Designing a small binder for a cupin's strand edge and hydrophobic face

An exposed beta strand beside a greasy surface poses a double chemical problem. The strand's backbone needs hydrogen-bond partners, while the neighbouring hydrocarbon needs close-fitting cover from water. This site on a cupin from Bacillales has both features, with lysines and an arginine around the rim.

The target sequence is: MEIFKFNKNSGQKISKFNSDFIMSRIIQTTQAAHIGCMHLEKDGVVGYHRAVCPQLLLIVSGTGLVRGEQEEYVEVAAGDAVFWHKGEGHETRTENGLMAIVIESEELHPAIHII

The starting design, a 94-residue minibinder, is: GDKELTIYVYIFQFEKDGKDVMVLAVKTVVYDKKTKKKKVKFTFFVFLFDDDGNALDDPYVFTYEPDDDPDSYEFSFDAGDISFTLNFEFDDDQ

Computed backbone of the complex, before any changes:
Amino acid sequence: MEIFKFNKNSGQKISKFNSDFIMSRIIQTTQAAHIGCMHLEKDGVVGYHRAVCPQLLLIVSGTGLVRGEQEEYVEVAAGDAVFWHKGEGHETRTENGLMAIVIESEELHPAIHII
Amino acid sequence: GDKELTIYVYIFQFEKDGKDVMVLAVKTVVYDKKTKKKKVKFTFFVFLFDDDGNALDDPYVFTYEPDDDPDSYEFSFDAGDISFTLNFEFDDDQ
Repeated sequence: MEIFKFNKNSGQKISKFNSDFIMSRIIQTTQAAHIGCMHLEKDGVVGYHRAVCPQLLLIVSGTGLVRGEQEEYVEVAAGDAVFWHKGEGHETRTENGLMAIVIESEELHPAIHII
Repeated sequence: GDKELTIYVYIFQFEKDGKDVMVLAVKTVVYDKKTKKKKVKFTFFVFLFDDDGNALDDPYVFTYEPDDDPDSYEFSFDAGDISFTLNFEFDDDQ
């Protein structure tokens, strides 16, 4: 399990027509990808299971606890990205709810800086 | 086959009308080796946030299929009570 940041401080500033926005490169793949939005309600759990393929979890809103093969939980919040390798056991929990984007592909290389 | 798929995912973050906005952009490029032509599709997920950083609702979803793969793009969005335009240059290793 690896944790990345995609918050505003981690991105590239792009200015056009007096606008300020931050761009972050998330992934590039040459394989088919599944991209979905996950809502995990208060006290919600995605119970421990093995990743069918590499998986990237982008925390958009809220907070949670994640783990990989090691039993230690890591705190995550909005602006954190969690990567699990193919076949890695993993779990996601939240006390107060979270919303996340899930990206899955047989070839998944996070472009985000590893923390 | 004779077709090559590439998928890019980007995040854009900015403020509009006092609200934080995040856009997840999915760019799909299919290159046909026989015709030497590209087909490009974008899917955008637009998230709006309150002052506490909580998402206001489910994301708004937009799909665009430009006729070509230009060096720069302009996309306009109507997401709830806000409207905005993203102008960006595609960074293809230059």

Every structure and outcome here comes from computation, and none from a binding measurement. The binder's first strand pairs with the target backbone from Ile22 to Thr29, and its second and third strands cover the target's Ile35, Val60, Met99 and Ile101. Each variant mutates the parent sequence, the best binder so far, and is compared with it.

Tyr10Gly/Ile11Leu weakens the modelled interaction. Both positions lie in the first strand. Tyr10 rests against the target's Met23 and Arg25, contacts that glycine gives up, while leucine keeps those of Ile11 with target Phe6, Ser24 and Ile26. The binder's Gln13 also shifts its hydrogen bond from the backbone of target Phe6 to that of Lys8. Glycine is the likelier culprit, since it removes surface and favors strands poorly, but it is not tested alone.

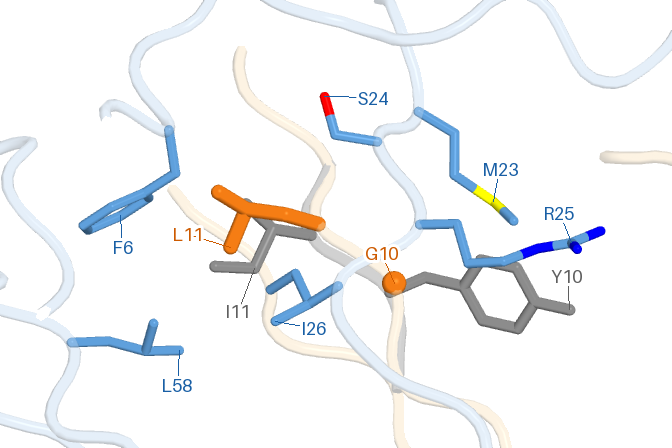
Tyr10Gly/Ile11Leu near target Phe6, Met23, Arg25 and Ile26, with old side chains in gray, new ones in orange and target residues in blue. Throughout, dashed lines are the polar contacts of just the one model drawn; a bond that most other predictions lack is treated as absent in the text.

With Asp93Asn, the modelled interaction is about the same. Neither side chain makes a lasting target contact from this loop position, so the charge probably matters little. The parent stays, as it does after any tie or loss.

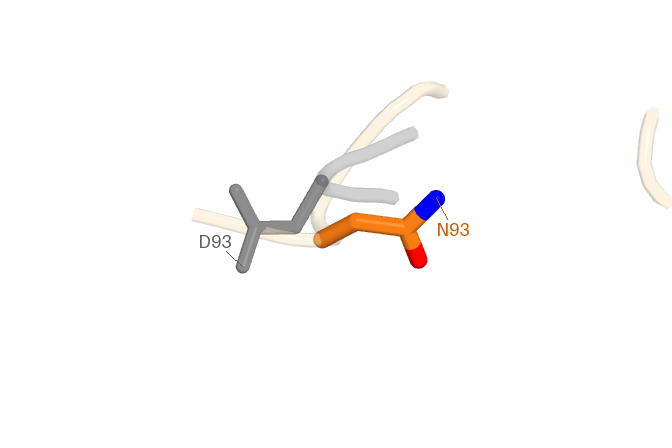
Asp93Asn, with no target residue near enough to draw.

Gly53Tyr/Asn87His makes no real difference to the modelled interaction. In its loop, Gly53 only grazes target Ser61, and tyrosine finds no steady partner. On the sixth strand, histidine keeps Asn87's contact with target Phe17 and adds a hydrogen bond through its backbone to Ser19, without a net benefit.

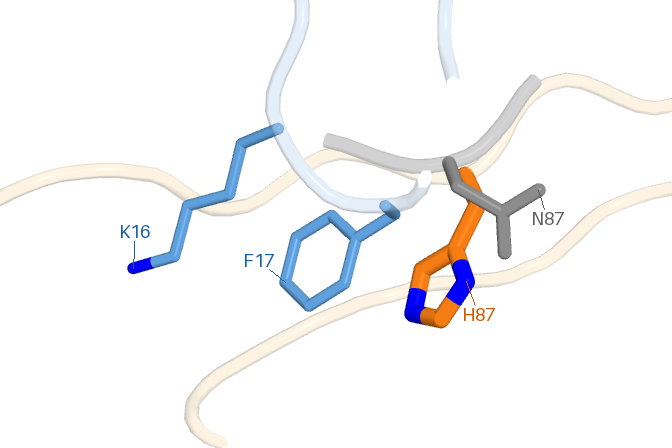
Asn87His beside target Lys16 and Phe17.

Leu5Lys/Ile11Val also leaves the modelled interaction level. Position 5, early in the first strand, only brushes the target around Thr29 and Thr30 with either residue. Valine, branched like isoleucine but a carbon shorter, still meets target Phe6 and Ile26 and keeps the backbone bond to Ser24.

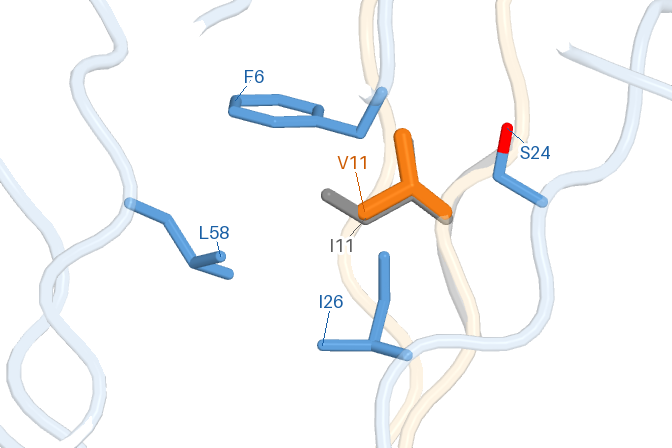
Ile11Val with target Phe6, Ser24, Ile26 and Leu58.

After Ile7Thr/Ile11Ser, the modelled interaction is essentially unchanged. Threonine loses Ile7's side-chain contacts with target Thr29 and Ala32, and serine no longer reaches target Phe6, though the binder's Met22 now does. Both keep their backbone hydrogen bonds, which suggests that strand pairing matters more at these positions than hydrophobic bulk.

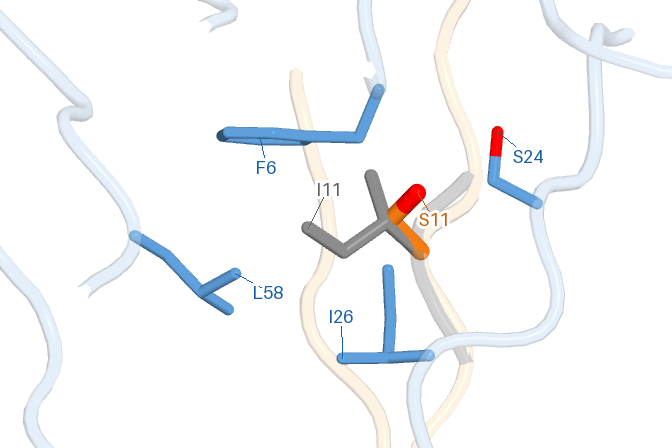
Ile11Ser facing target Phe6, Ser24, Ile26 and Leu58.

The modelled interaction holds steady with Asn87Asp. Aspartate has nearly the shape of asparagine and lies against target Phe17 in the same way. Its new charge forms no salt bridge with nearby target Lys16.

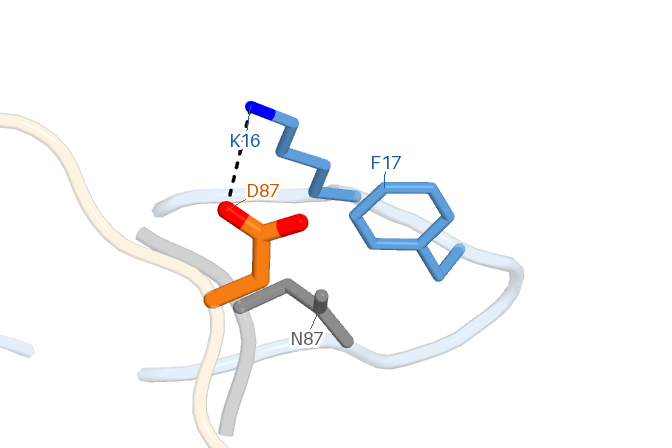
Asn87Asp next to target Lys16 and Phe17.

Val26Ala/Leu86Glu strengthens the modelled interaction and becomes the parent sequence. In the second strand, alanine retains only a trace of valine's contact with target Ile35. In the sixth, Leu86 skims target Phe21, and glutamate is just as loosely placed near target Ser19, Asp20 and Phe21. The binder's Phe88 now settles against target Phe21. That aromatic contact may help, but the mutated side chains offer no clear explanation, and neither can be credited alone.

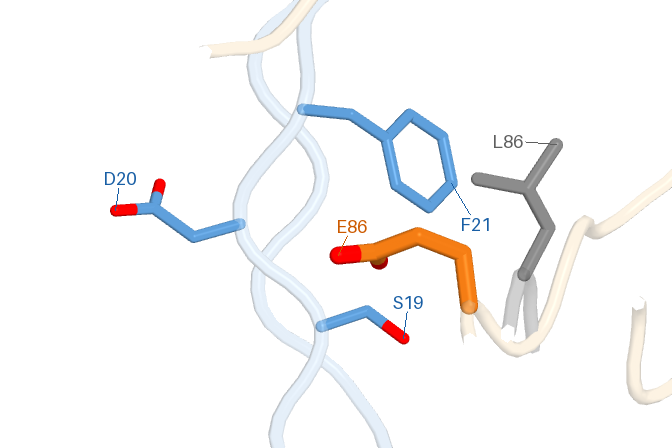
Leu86Glu near target Ser19, Asp20 and Phe21.

Against this new parent, Asn87Leu/Glu89Ile gives a similar modelled interaction. Leucine keeps the backbone hydrogen bond to target Ser19 and leans on Phe17. Further along the sixth strand, isoleucine still touches target Lys16 but cannot form Glu89's salt bridge. Either that ion pair is worth little, as is common in exposed places, or the added nonpolar contact offsets its loss.

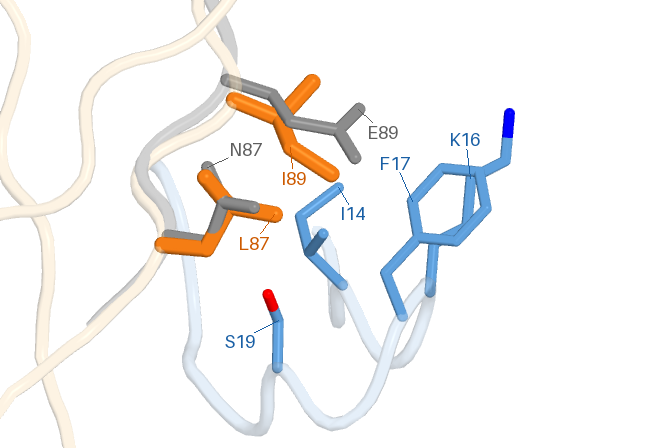
Asn87Leu/Glu89Ile among target Ile14, Lys16, Phe17 and Ser19.

The modelled interaction gets weaker with Phe12Tyr/Gln13Arg. Tyrosine preserves this first-strand position's contacts with target Phe21 and Met23. Arginine still pairs with the backbone of target Ile22, but it loses Gln13's hydrogen bond to the Phe6 backbone and puts a positive charge beside target Lys8. Position 13 is thus the more plausible cause, although the binder's Asn87 also loses its bond to target Ser19.

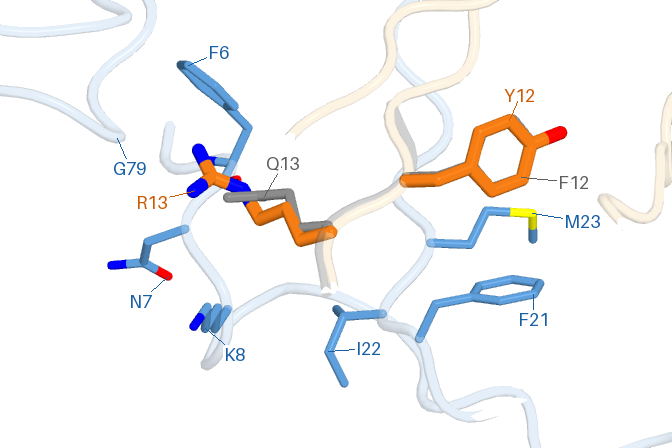
Phe12Tyr/Gln13Arg with target Phe6, Lys8, Phe21, Ile22 and Met23.

Ile7Ala/Phe12Met neither strengthens nor weakens the modelled interaction appreciably. Alanine keeps the backbone bond to target Thr29 while giving up side-chain contact with Thr29, Ala32 and Ala33. Methionine covers target Phe21 and Met23 as phenylalanine does, so position 12 seems not to need a ring.

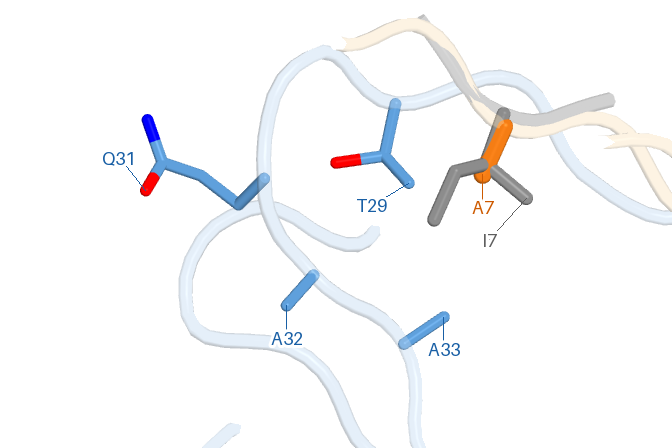
Ile7Ala beside target Thr29, Gln31, Ala32 and Ala33.

For Tyr10Met, the modelled interaction stays about where it was. Methionine lets go of target Met23 but still lies along Arg25, whose long stem offers a nonpolar surface. Set beside the earlier glycine variant, this suggests that a sizeable side chain is useful here even if it is not aromatic.

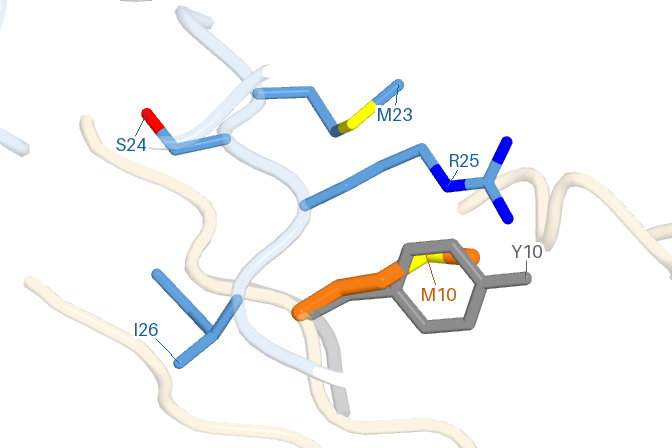
Tyr10Met near target Met23, Ser24, Arg25 and Ile26.

Pro70Lys makes the modelled interaction stronger, and the parent sequence takes on the mutation. Neither residue has a steady target contact from this loop. Elsewhere, the binder's Phe45 reaches target Ile101, while Asn87 loses its bond to target Ser19 and Phe88 leaves target Phe21. Replacing a rigid proline may let the binder settle differently, but the contacts do not explain the gain.

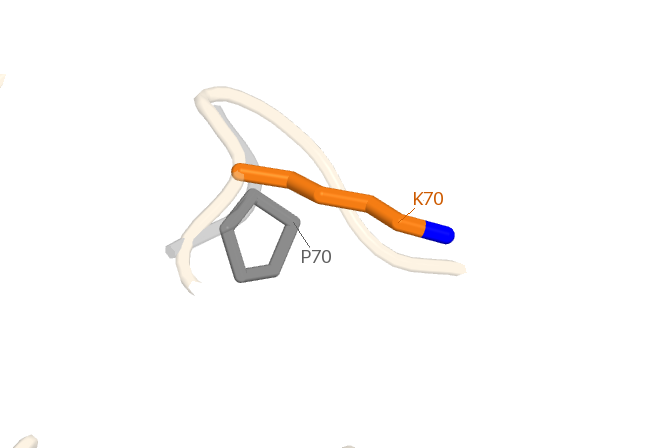
Pro70Lys, which has no target residue close enough to show.

Ile11Trp/Asp20Glu gives a weaker modelled interaction. Tryptophan keeps the contacts of Ile11 and extends to target Val60, but the binder's Gln13 loses its bond to the target Phe6 backbone. In the second strand, glutamate fails to keep Asp20's salt bridge with target Lys8 despite having the same charge. Crowding by the large ring, the lost ion pair or both could be responsible.

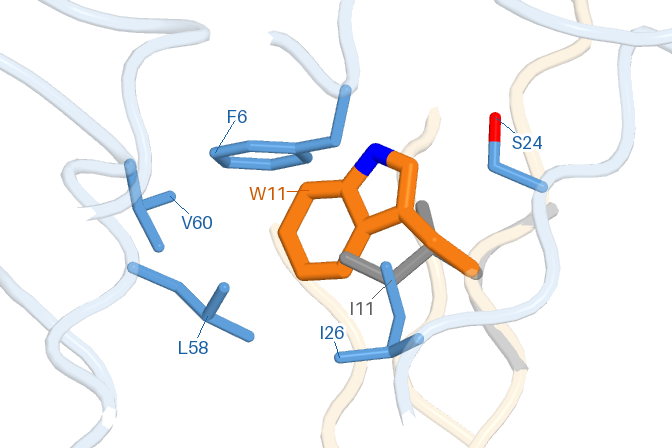
Ile11Trp among target Phe6, Ser24, Ile26, Leu58 and Val60.

With Gln13Phe/Phe47Gly, the modelled interaction becomes far weaker. Phe47 reaches from the third strand onto target Val60, Met99 and Ile101, and glycine abandons that hydrophobic patch. The new ring at 13 touches target Phe6 and Asn7 but cannot replace glutamine's hydrogen bond. Salt bridges from the binder's Asp20 to target Lys8 and from Asp91 to target Arg25 also vanish. The damage is widespread, and its share per mutation is unknown.

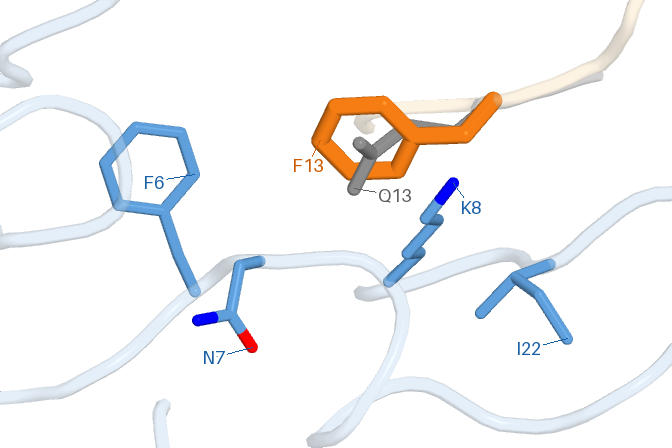
Gln13Phe beside target Phe6, Asn7, Lys8 and Ile22.

Asp20Trp/Ala55Asn weakens the modelled interaction. Tryptophan lies against target Lys8 but cannot pair with its charge, and the binder's Gln13 loses touch with that lysine. At loop position 55, asparagine still meets target Met99 and hydrogen-bonds to Ser61, though no longer through its backbone as alanine does. As with glutamate at 20, a setback accompanies the missing salt bridge, which points to a role for aspartate without proving it.

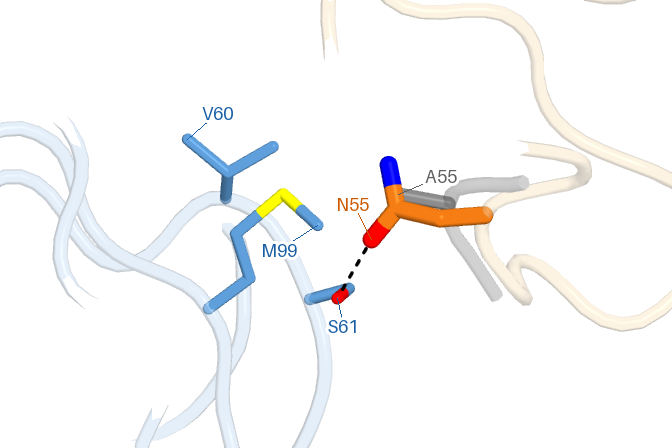
Ala55Asn near target Val60, Ser61 and Met99.

The modelled interaction changes little with Ile7Asn/Phe49Leu. Asparagine keeps the strand pairing with target Thr29, touches Ala33 and bonds to the backbone of Gln31. In the third strand, leucine loses Phe49's contact with target Val60. The binder's Asn54 and Ala55 form new hydrogen bonds to the target backbone at Gly62 and Val60, which may compensate.

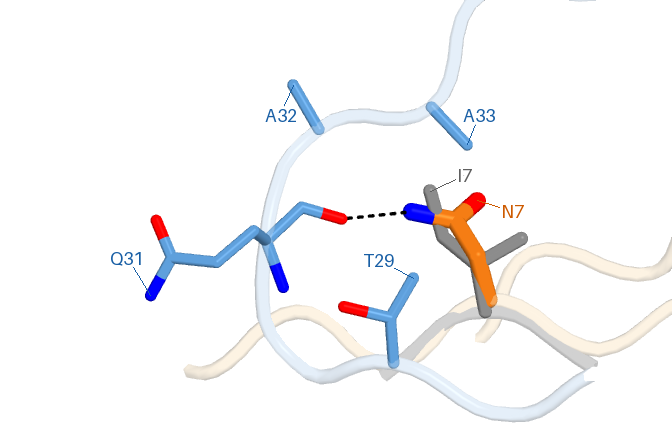
Ile7Asn with target Thr29, Gln31, Ala32 and Ala33.

Leu24Tyr/Ala55Leu leaves the modelled interaction much weaker. From the second strand, Leu24 contacts target Ile101, and tyrosine additionally reaches Phe6, Leu58 and Val60, bringing a hydroxyl into greasy surroundings. Leucine at 55 touches target Ser61 and Met99 but loses the backbone bond to Ser61. The binder's Asp58 and Pro59 also release target His39 and Cys37. The larger side chains may be pushing this loop out of place, so touching more residues need not mean a better fit.

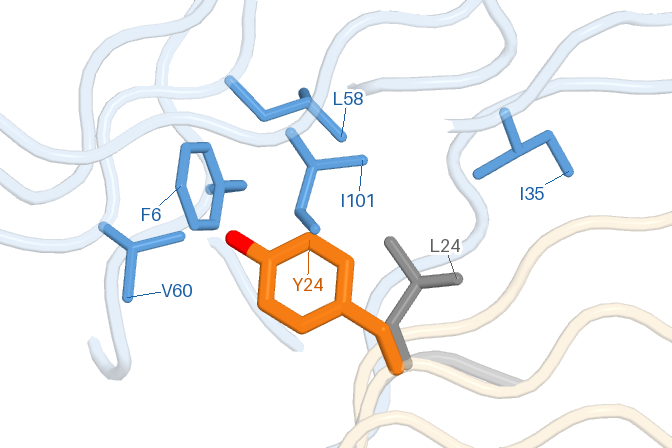
Leu24Tyr among target Phe6, Ile35, Leu58, Val60 and Ile101.

Phe44Tyr/Phe47Met yields a stronger modelled interaction and is carried forward. Both lie in the third strand, where position 44 has no steady target contact before or after. Methionine covers target Val60, Met99 and Ile101 just as Phe47 does. The binder's Phe49 and Gly53 now engage target Ser61, and Phe88 returns to target Phe21, while Phe45 leaves target Ile101. A flexible methionine may let the nearby loop sit closer, though a contribution from Tyr44 cannot be excluded.

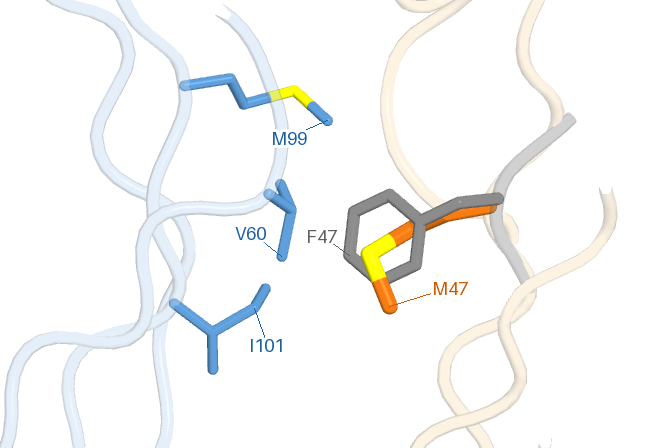
Phe47Met against target Val60, Met99 and Ile101.

The best design overall therefore carries Val26Ala/Phe44Tyr/Phe47Met/Pro70Lys/Leu86Glu. Its modelled interaction is far stronger than that of the starting design, and its interface is predicted with confidence.

The final sequence is: GDKELTIYVYIFQFEKDGKDVMVLAAKTVVYDKKTKKKKVKFTYFVMLFDDDGNALDDPYVFTYEPDDDKDSYEFSFDAGDISFTENFEFDDDQ

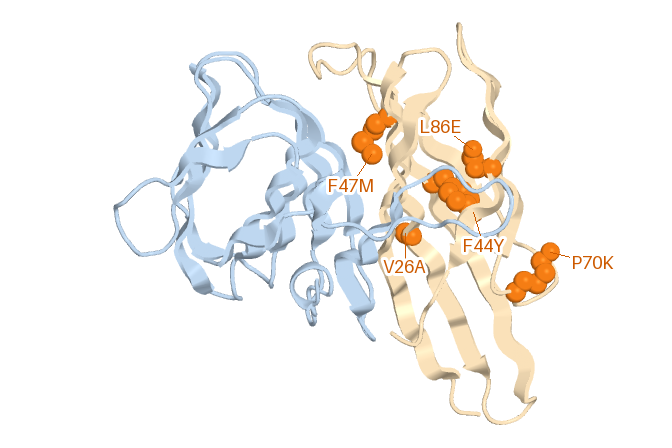
The whole final complex, with the target in pale blue, the binder in pale orange and side chains that differ from the start as orange spheres.

The predictions favor a binder that pairs with the target's strand edge through the backbones of positions 7, 9, 11 and 13. Position 7 accepts small or polar side chains, and 11 tolerates valine or serine. Positions 10 and 12 suit aromatics or methionine over target Arg25, Met23 and Phe21. The binder's Val9, against target Ile26, Ile27 and Ile103, is never varied, so its preferences remain unknown.

On the hydrophobic face, the predictions favor nonpolar cover that fits: methionine or phenylalanine at 47 over target Val60, Met99 and Ile101, leucine at 24, and a small alanine at 55 whose backbone bonds to target Ser61. At the rim they favor keeping Gln13 for the target Phe6 backbone and Asp20 for target Lys8, while Asp91 pairs with target Arg25 in the final model.

The changes to avoid are glycine at 10 or 47, bulky residues at 11, 24 or 55, and replacements for Gln13 or Asp20, although each of those warnings comes from paired mutations. Positions away from the contact surface also deserve attention, since lysine at 70 improves the modelled interaction with no steady target contact of its own.